Designing a nanobody against a Hyphomicrobiales 5'-deoxynucleotidase

The target was a 5'-deoxynucleotidase from Hyphomicrobiales: MKAELDKATIAGIFDFLRQSGDLKDTLRSGFTNAGAQESTAEHSWRLALLVIALEPYFDGLDTSRMLKMAILHDLGEAVTGDVPAIHQSGDPDIRRMAERDAVAMLSEFLPECVGETVKAIAAEYDAGESHEAAMMKGLDKLETIFQHATGENPPDFDYAFNLDYGAHWTRDDALLAKLRRYVDSLTRARMTVAEGSES

The starting nanobody, numbered sequentially along its chain, was: QVQLVESGGGLVQPGGSLRLSCAASGFTLSTAASSWVRQAPGEGFEWVSSIHRGGIITDGDSAKGRFTTSRDDAKNTLYLQMSNLQPEDTGVYYCATFWRDDRSQAYFSWGQGTQVTVSS

Folding the sequences together gives this model.
């Protein structure tokens, strides 16, 4: 049974868009080809493109759900920002609960059934246990490393860190491992250029 | 120096009330997203409530109808007014905050907690 689409429901949906639109202003550590700092919205969009491009190579996975994961996986950063590990203190369980609340707060603007779906997809991704979620965790790391390897980065950018970043998410799946080897070759090429430059 | 300091906990009988405070220093709460989280003895953490930028409040199931979250911007202090307390509300209460510095860098911080004990 659907909720009625009335003025309050419409206003809620557009409030959800306004609040989640802060992802366009949430900056990540990667840089675009033109040297602009990447937003979380741009990352999420390109992660969805990667899902689309790889669809023929997924074996029995729900790609519609994976596309929703791509769009939604960092939704809470509209509230929290992209907090680097060095800027975190205290118990990680408390931080994860506050991040979960950020998604729940945004979901309250939506019709109840839609809000529950958003929360469920975000929780499935966070847990990383379903085949779709585990694949998406790996693809998320690959998209991030690819952005780092190809962007117009500042001179002191640390490429070597990415060779180990998220490795456990890409190690055990044959498709992800193949993709990881390709992306790591791009990382190593940037390390060679960086090492050839006067430091 | 960034600090979050919870206070106001104590021993109270069932049906009683307490007001918890979380004093913040080193950043501004009015632009942050702040939460109350609690941990009962031998249990995991439970989210209680949050107050977000613009004063938007979200309540967990345990808070609805009994707890009121508020923020005093002049004192840079977060409050949790608890009423009709029951033994299952016993635990350590923490305030936790996502905040941004003057360069828009994002941080997560939390305090040491304050003990609430509801016992006859």
């Amino acid at each position: 049974m659907k909720a009625e689409l009335d003025k309050a429901t419409i206003a809620g949906i557009f409030d959800f868009l306004r609040q989640s639109g802060d992802l366009k202003d949430t900056l990540r550590s990667g840089f675009t080809n033109a040297g602009a700092q990447e937003s979380t919205a741009e990352h999420s969009w390109r992660l969805a493109l990667l899902v689309i491009a790889l669809e023929p190579y997924f074996d029995g996975l729900d790609t519609s759900r994976m596309l929703k994961m791509a769009i939604l996986h960092d939704l809470g950063e509209a509230v929290t920002g992209d907090v680097p590990a060095i800027h975190q203190s205290g118990d990680p369980d408390i931080r994860r609960m506050a991040e979960r609340d950020a998604v729940a707060m945004l979901s309250e603007f939506l019709p109840e059934c839609v809000g529950e779906t958003v929360k469920a997809i975000a929780a499935e991704y966070d847990a990383g246990e379903s085949h779709e979620a585990a694949m998406m965790k790996g693809l998320d790391k690959l998209e991030t490393i690819f952005q780092h390897a190809t962007g117009e980065n500042p001179p002191d950018f640390d490429y070597a860190f990415n060779l180990d970043y998220g490795a456990h998410w890409t190690r055990d799946d044959a498709l992800l491992a193949k993709l990881r080897r390709y992306v790591d070759s791009l990382t190593r090429a940037r390390m060679t250029v960086a090492e050839g430059s006067e430091s | 120096q960034v600090q979050l300091v919870e206070s106001g906990g104590g021993l109270v009988q069932p049906g009683g009330s307490l007001r918890l405070s979380c004093a913040a220093s080193g950043f501004t709460l009015s632009t942050a997203a702040s939460s109350w989280v609690r941990q009962a003895p031998g249990e995991g953490f439970e989210w209680v409530s949050s107050i977000h930028r613009g004063g938007i409040i979200t309540d967990g199931d345990s808070a609805k109808g009994r707890f009121t979250t508020s923020r005093d911007d002049a004192k840079n202090t977060l409050y949790l007014q608890m009423s009709n307390l029951q033994p299952e509300d016993t635990g350590v209460y923490y305030c936790a905050t996502f905040w941004r510095d003057d360069r828009s860098q994002a941080y997560f911080s939390w305090g040491q907690g304050t003990q609430v004990t509801v016992s006859s």

Every structure and outcome here came from prediction rather than measurement.

Round one introduced S35F in CDR1 and S104G in CDR3, which together increased the binder's predicted affinity. Ser35 had only grazed the target's Ala98, whereas Phe35 lay against both Ala98 and Asp101, plausibly covering helix surface that serine was too small to reach. The binder's Ser104 had no steady partner, and Gly104 just brushed the target's Leu27. Neither mutation was tested alone, and both were carried into the baseline, the best design so far.

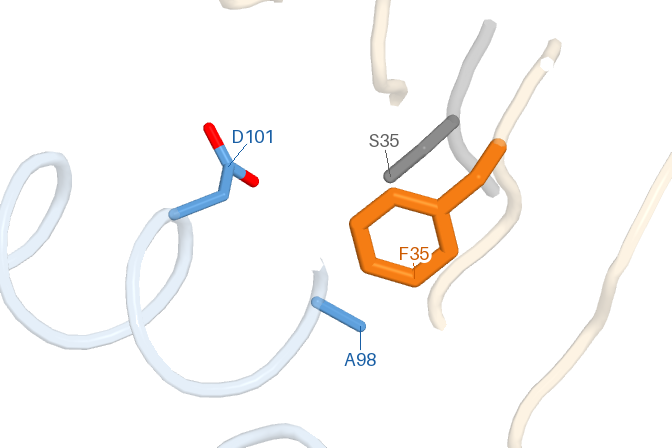
S35F is shown beside the target's Ala98 and Asp101, with the old side chain gray, the new one orange and target residues blue. Dashes in these pictures mark polar contacts in a single prediction; some don't hold up in repeat predictions, and the text doesn't count them.

Carrying F35S and the CDR3 mutation F108E, the round two binder was predicted to attach far less firmly. Phe108 had rested against the target's Val83, Ser89 and Ile94, with backbone hydrogen bonds to His87 and Ser89. The variant could not be placed reliably, but a charged glutamate probably suited that largely nonpolar patch poorly, and the ring at binder position 35 was gone too.

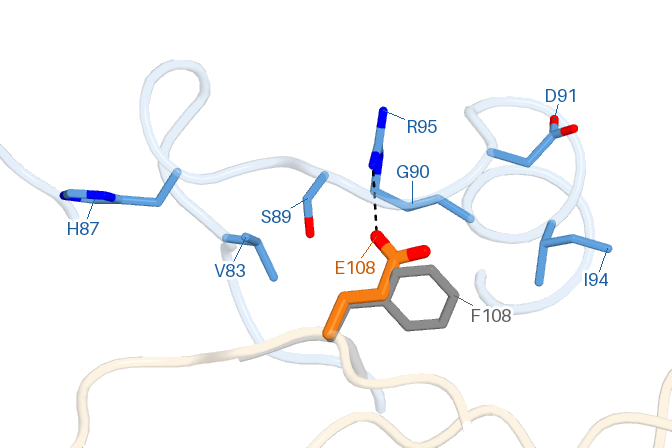
F108E is shown with target residues including Val83, His87, Ser89 and Ile94.

When round three introduced S50R in CDR2 along with F108I, predicted binding weakened sharply. The binder's Ser50 had hydrogen bonded to the target's Asp101. Arginine can pair with aspartate but may have been too long here, while isoleucine lacked the flat face of Phe108. With no dependable model of the complex, both explanations remained guesses.

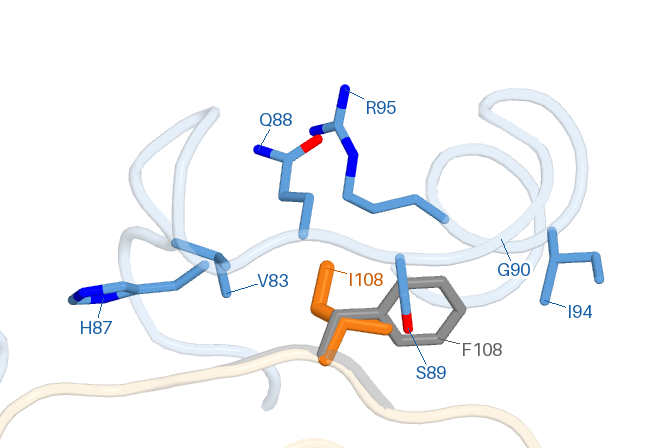
F108I is overlaid on the earlier design's pose, near the target's Val83, His87, Ser89 and Ile94.

Round four combined F35S with A106G in CDR3, and of the two designs, the baseline was by far the better predicted binder. Ala106 had nestled against the target's loop at Gly81, Asp82 and Val83. Glycine removed its methyl group and may have loosened CDR3, though the variant gave no trustworthy pose in which to check this.

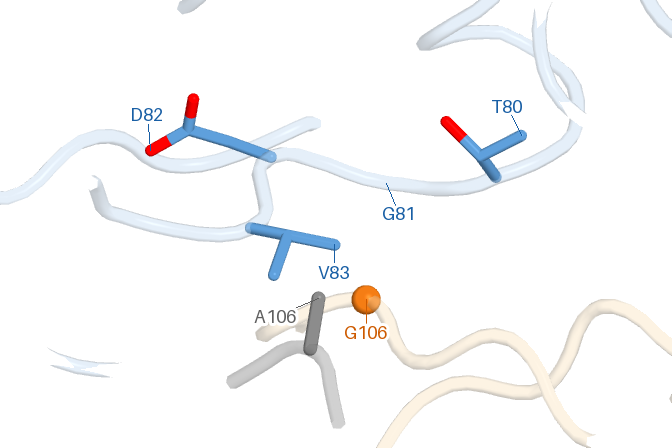
A106G is shown beside the target's Thr80, Gly81, Asp82 and Val83.

The round five variant was built from the same baseline with F35S and, in CDR3, Y107R. It was a much weaker binder in the prediction. Phe35 had covered the target's Ala98 and Asp101, and Tyr107 had leaned on its His87. Trading both rings for polar side chains plausibly cost packing, but no convincing complex emerged to show which loss mattered.

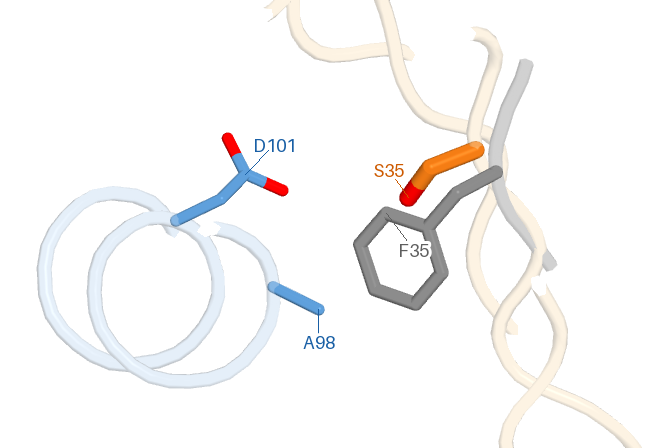
F35S is shown against the target's Ala98 and Asp101.

In round six, I56L in CDR2 and R100H in CDR3 made predicted binding far weaker. Leu56 kept isoleucine's contact with the target's Met105 and added Phe109. However, Arg100 had hydrogen bonded to the target's Thr26 and the backbone of Asp25 and Glu77, and the shorter His100 merely skimmed Gly81. The binder's His52 and Thr58 also lost their hydrogen bonds to the target's Asp101. New packing elsewhere apparently could not repay these polar losses.

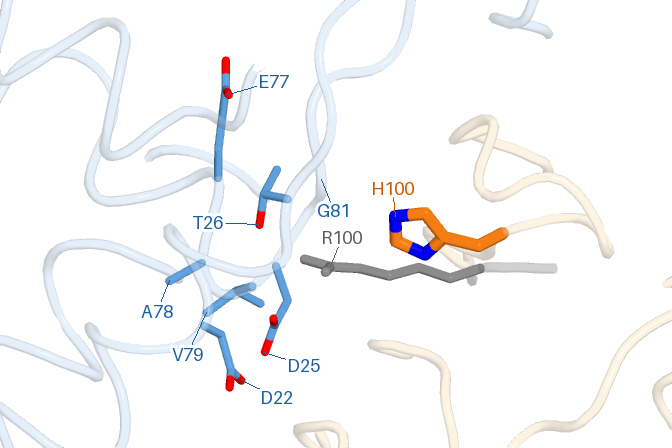
R100H is shown with target residues including Asp25, Thr26, Glu77 and Gly81.

Round seven's mutations, T58R in CDR2 and F98K in CDR3, greatly decreased the binder's computed affinity. Thr58 had hydrogen bonded to the target's Asp101 and touched Met105, while Phe98 had sat among the target's Thr80, Val83, Arg95 and Ala98. The variant's placement was uncertain, but burying a lysine near that arginine would probably have been costly.

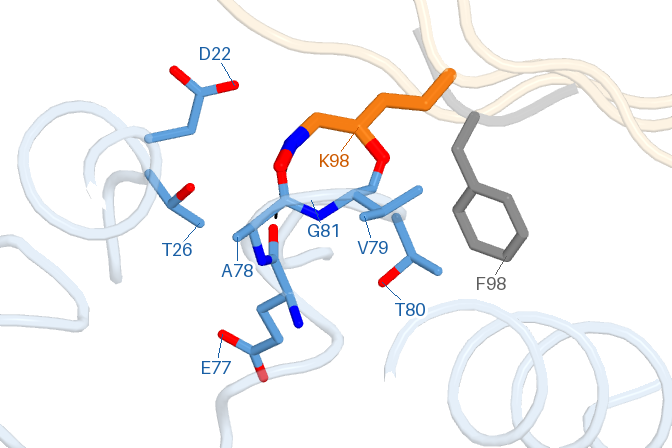
F98K is shown with target residues including Glu77, Val79, Thr80 and Gly81.

With F35M and S50D, the round eight binder was expected to hold the target far less firmly. Both Phe35 and Ser50 had contacted the target's Asp101. Aspartate in place of serine would have set like charges side by side, and flexible methionine may have been a poor substitute for a ring. No reliable pose was available to confirm either idea.

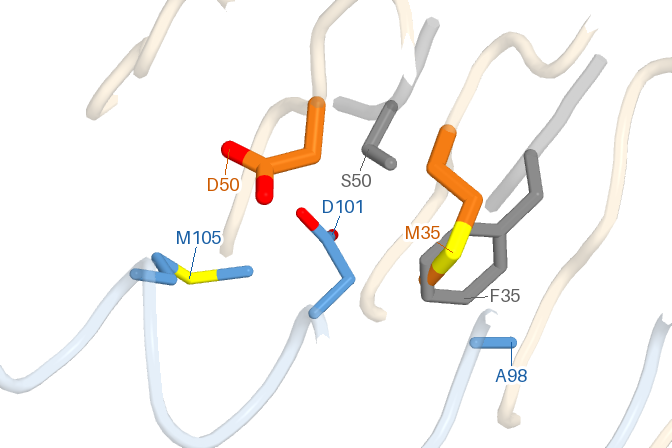
F35M and S50D are shown near the target's Ala98, Asp101 and Met105.

When F35S and T58Y were introduced in round nine, modelled binding weakened. Tyr58 reached the target's Ala104 and Glu108 as well as Met105, but gave up threonine's hydrogen bond to Asp101. The binder's Ser50 and His52 lost theirs too, and Ser35 scarcely reached the target's Ala98. The wider contact seemingly did not offset the losses around that aspartate, and the round one design remained the baseline.

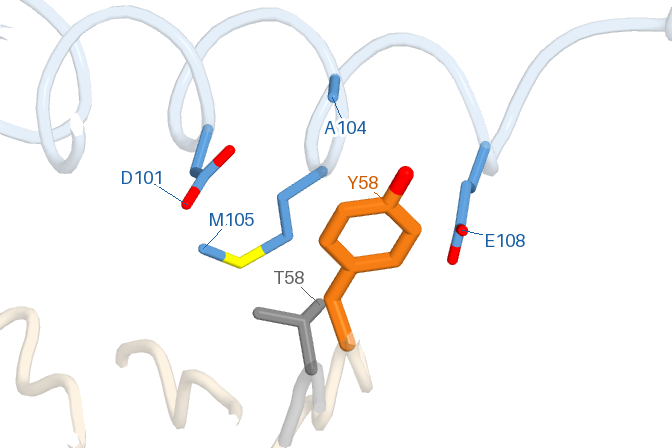
T58Y is shown beside the target's Asp101, Ala104, Met105 and Glu108.

Round ten combined A33Y in CDR1 with H52F in CDR2, and of the two designs, the variant was the better predicted binder. Ala33 had hardly reached the target's Val79. Tyr33 pressed against Val79, Thr80 and Met105, and hydrogen bonded to Asp101 and the backbone of Ala98. The binder's Phe52 kept histidine's contact with Met105 and added Val79, although binder positions 52 and 58 stopped hydrogen bonding to Asp101. Elsewhere, Phe35 gained the target's Ile94, and Arg53 its Gln19. The new rings probably suited the nonpolar valine and methionine, while tyrosine's hydroxyl gave the aspartate a replacement partner. Both mutations joined the baseline.

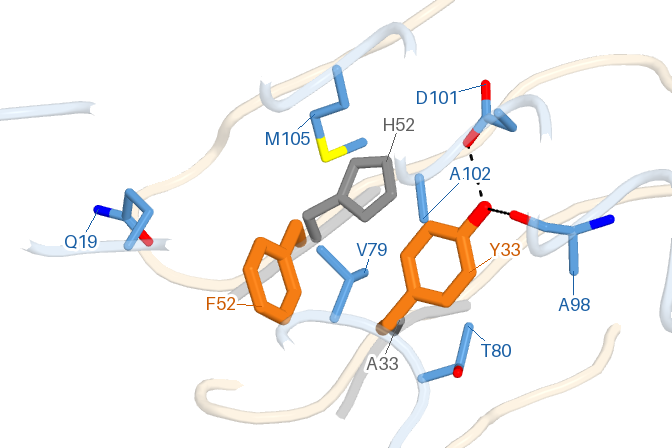
A33Y and H52F are shown with target residues including Val79, Thr80, Ala98, Asp101 and Met105.

The round eleven variant was built from this new baseline with F35S and, in CDR2, R53P. Its predicted binding was about the same. Ser35 and Pro53 made no lasting contacts, so Phe35's packing was lost, along with Arg53's salt bridge to the target's Asp22 and hydrogen bond to Gln19. The contacts did not readily explain this tolerance, though the binder's Tyr33 and Phe52 shifted their packing toward the target's Asp101 and may have compensated. The baseline was kept.

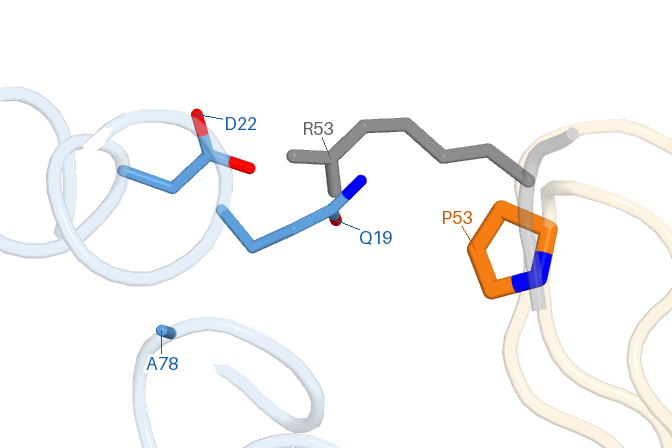
R53P is shown near the target's Gln19, Asp22 and Ala78.

In round twelve, T58W and F98T made computed binding much weaker. Trp58 lay on the target's Met105 and Glu108, where threonine had touched Asp101. The binder's Thr98 kept contact with the target's Thr80 and hydrogen bonded to the backbone of Val79, but lacked the ring's reach to Val83 and Ala98. The binder's Tyr33 also lost its bond to the Ala98 backbone. A gap left by the smaller residue, crowding by the larger, or both could have been responsible.

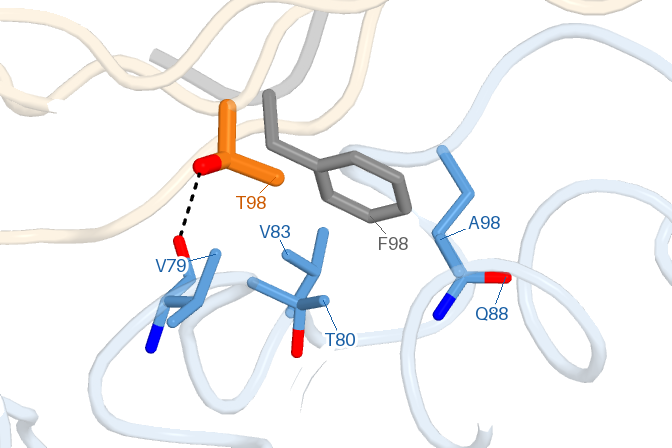
F98T is shown among the target's Val79, Thr80, Val83, Gln88 and Ala98.

Round thirteen's Y33D and F98N steeply decreased the binder's predicted affinity. Both rings had met the target around Thr80 and Ala98, and without them no credible complex was found. Small polar replacements probably left that surface uncovered, and the binder's Asp33 may have been repelled by the target's Asp101.

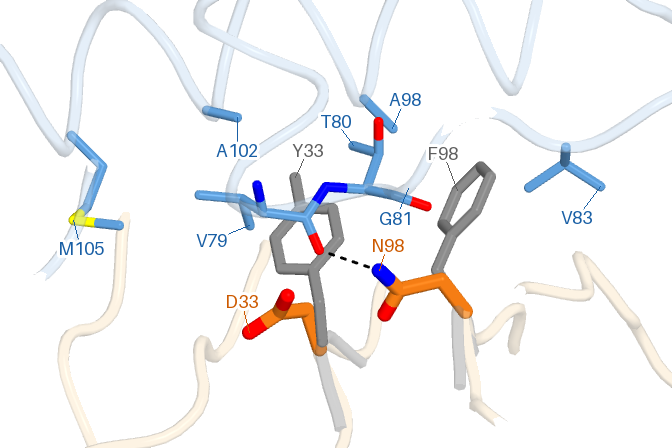
Y33D and F98N are shown with target residues including Val79, Thr80, Val83, Ala98 and Met105.

Carrying Y33L and R100H, the round fourteen binder was predicted to attach much less firmly. Leucine could not supply tyrosine's side-chain hydrogen bonds, and histidine probably fell short of Arg100's partners on the target, Thr26 and the Glu77 backbone. The new pose was unresolved. The result echoed round six, although R100H had a companion mutation both times.

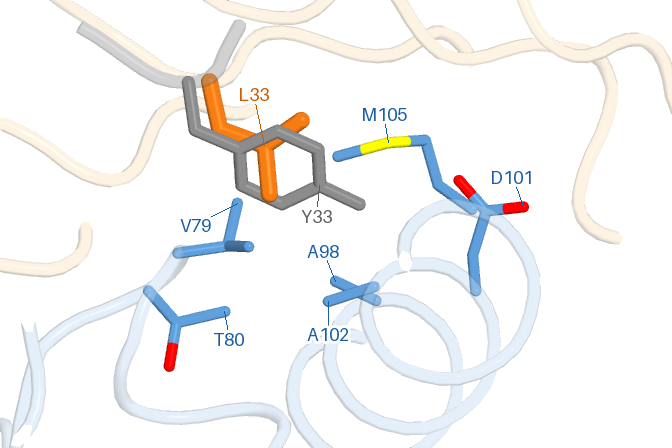
Y33L is shown with target residues including Val79, Ala98, Asp101 and Met105.

When round fifteen introduced Y33K and F52H, expected binding fell a long way. Lys33 still touched the target's Val79, but left tyrosine's other partners for a salt bridge with Asp22 and a hydrogen bond to the backbone of Ala78. The binder's His52 kept the target's Met105 and exchanged Val79 for Gln19. A new charge pair apparently could not replace what the two rings had provided.

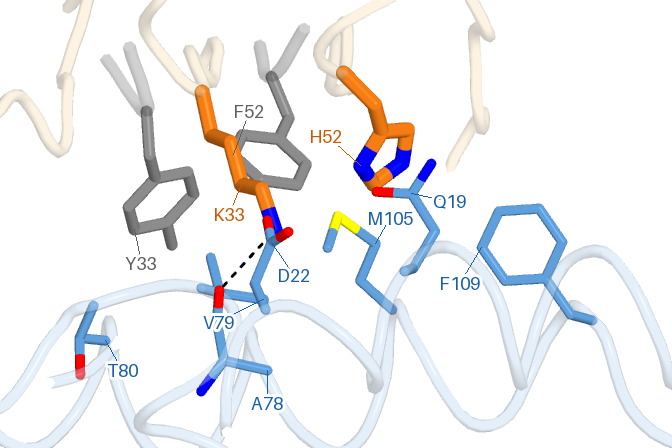
Y33K and F52H are shown with target residues including Gln19, Asp22, Ala78, Val79 and Met105.

Round sixteen paired Y33F with F35S, and between variant and baseline, the prediction strongly favored the baseline. Phe33 lay against the target's Val79, Asp101, Ala102 and Met105 without tyrosine's hydrogen bonds, and Ser35 only brushed Ala98. Since F35S had been tolerated alongside Tyr33 in round eleven, the hydroxyl probably mattered, at least with Phe35 absent. Those variants also differed at binder position 53, so the comparison was imperfect.

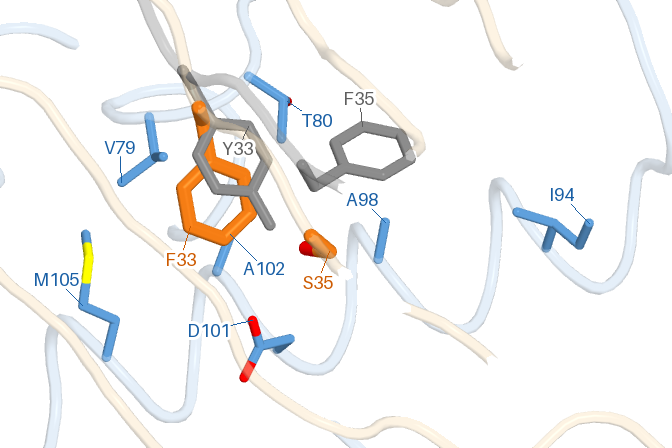
Y33F and F35S are shown with target residues including Val79, Ile94, Ala98, Asp101 and Met105.

The best design overall came from round ten and carried A33Y, S35F, H52F and S104G. It was predicted to bind far better than the starting nanobody, with a confidently modelled interface.

Its sequence was: QVQLVESGGGLVQPGGSLRLSCAASGFTLSTAYSFWVRQAPGEGFEWVSSIFRGGIITDGDSAKGRFTTSRDDAKNTLYLQMSNLQPEDTGVYYCATFWRDDRGQAYFSWGQGTQVTVSS

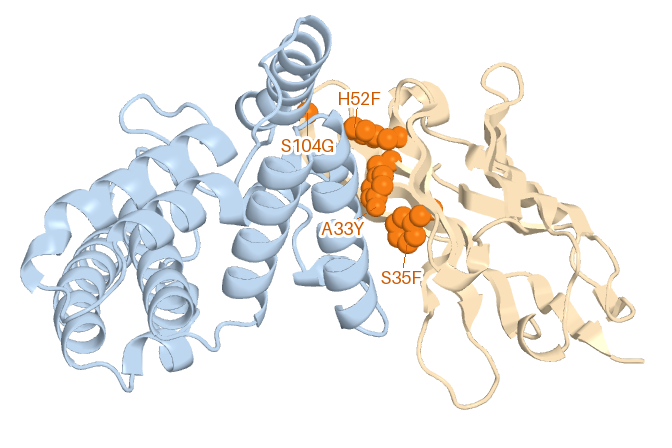
The whole final complex is shown with the target pale blue, the binder pale orange and the side chains that differ from the start as orange spheres.

Taken together, the predictions favored aromatic cover for the target's Val79, Thr80, Val83, Ile94, Ala98 and Met105, with neutral hydrogen bond partners for its Asp101. Because mutations came in pairs, each position's preference remained an inference. On the binder, Tyr33 offered both ring and hydroxyl, phenylalanines at 52, 98 and 108 supplied packing, and Ser50 met the aspartate. Phe35 appeared useful, though it was dispensable in one variant that had Tyr33 and Phe52. Small Ala106 fitted against the target's loop, and long Arg100 reached the target's Thr26 and Glu77, while the binder's Arg53 seemed less necessary.

The predictions disfavored variants that put charged or small polar residues at binder positions 33, 98 or 108, either charge at 50, bulky side chains at 58, or histidine at 100. They also tended to disfavor extra packing gained at the expense of hydrogen bonds, unless a new partner stepped in for the target's Asp101.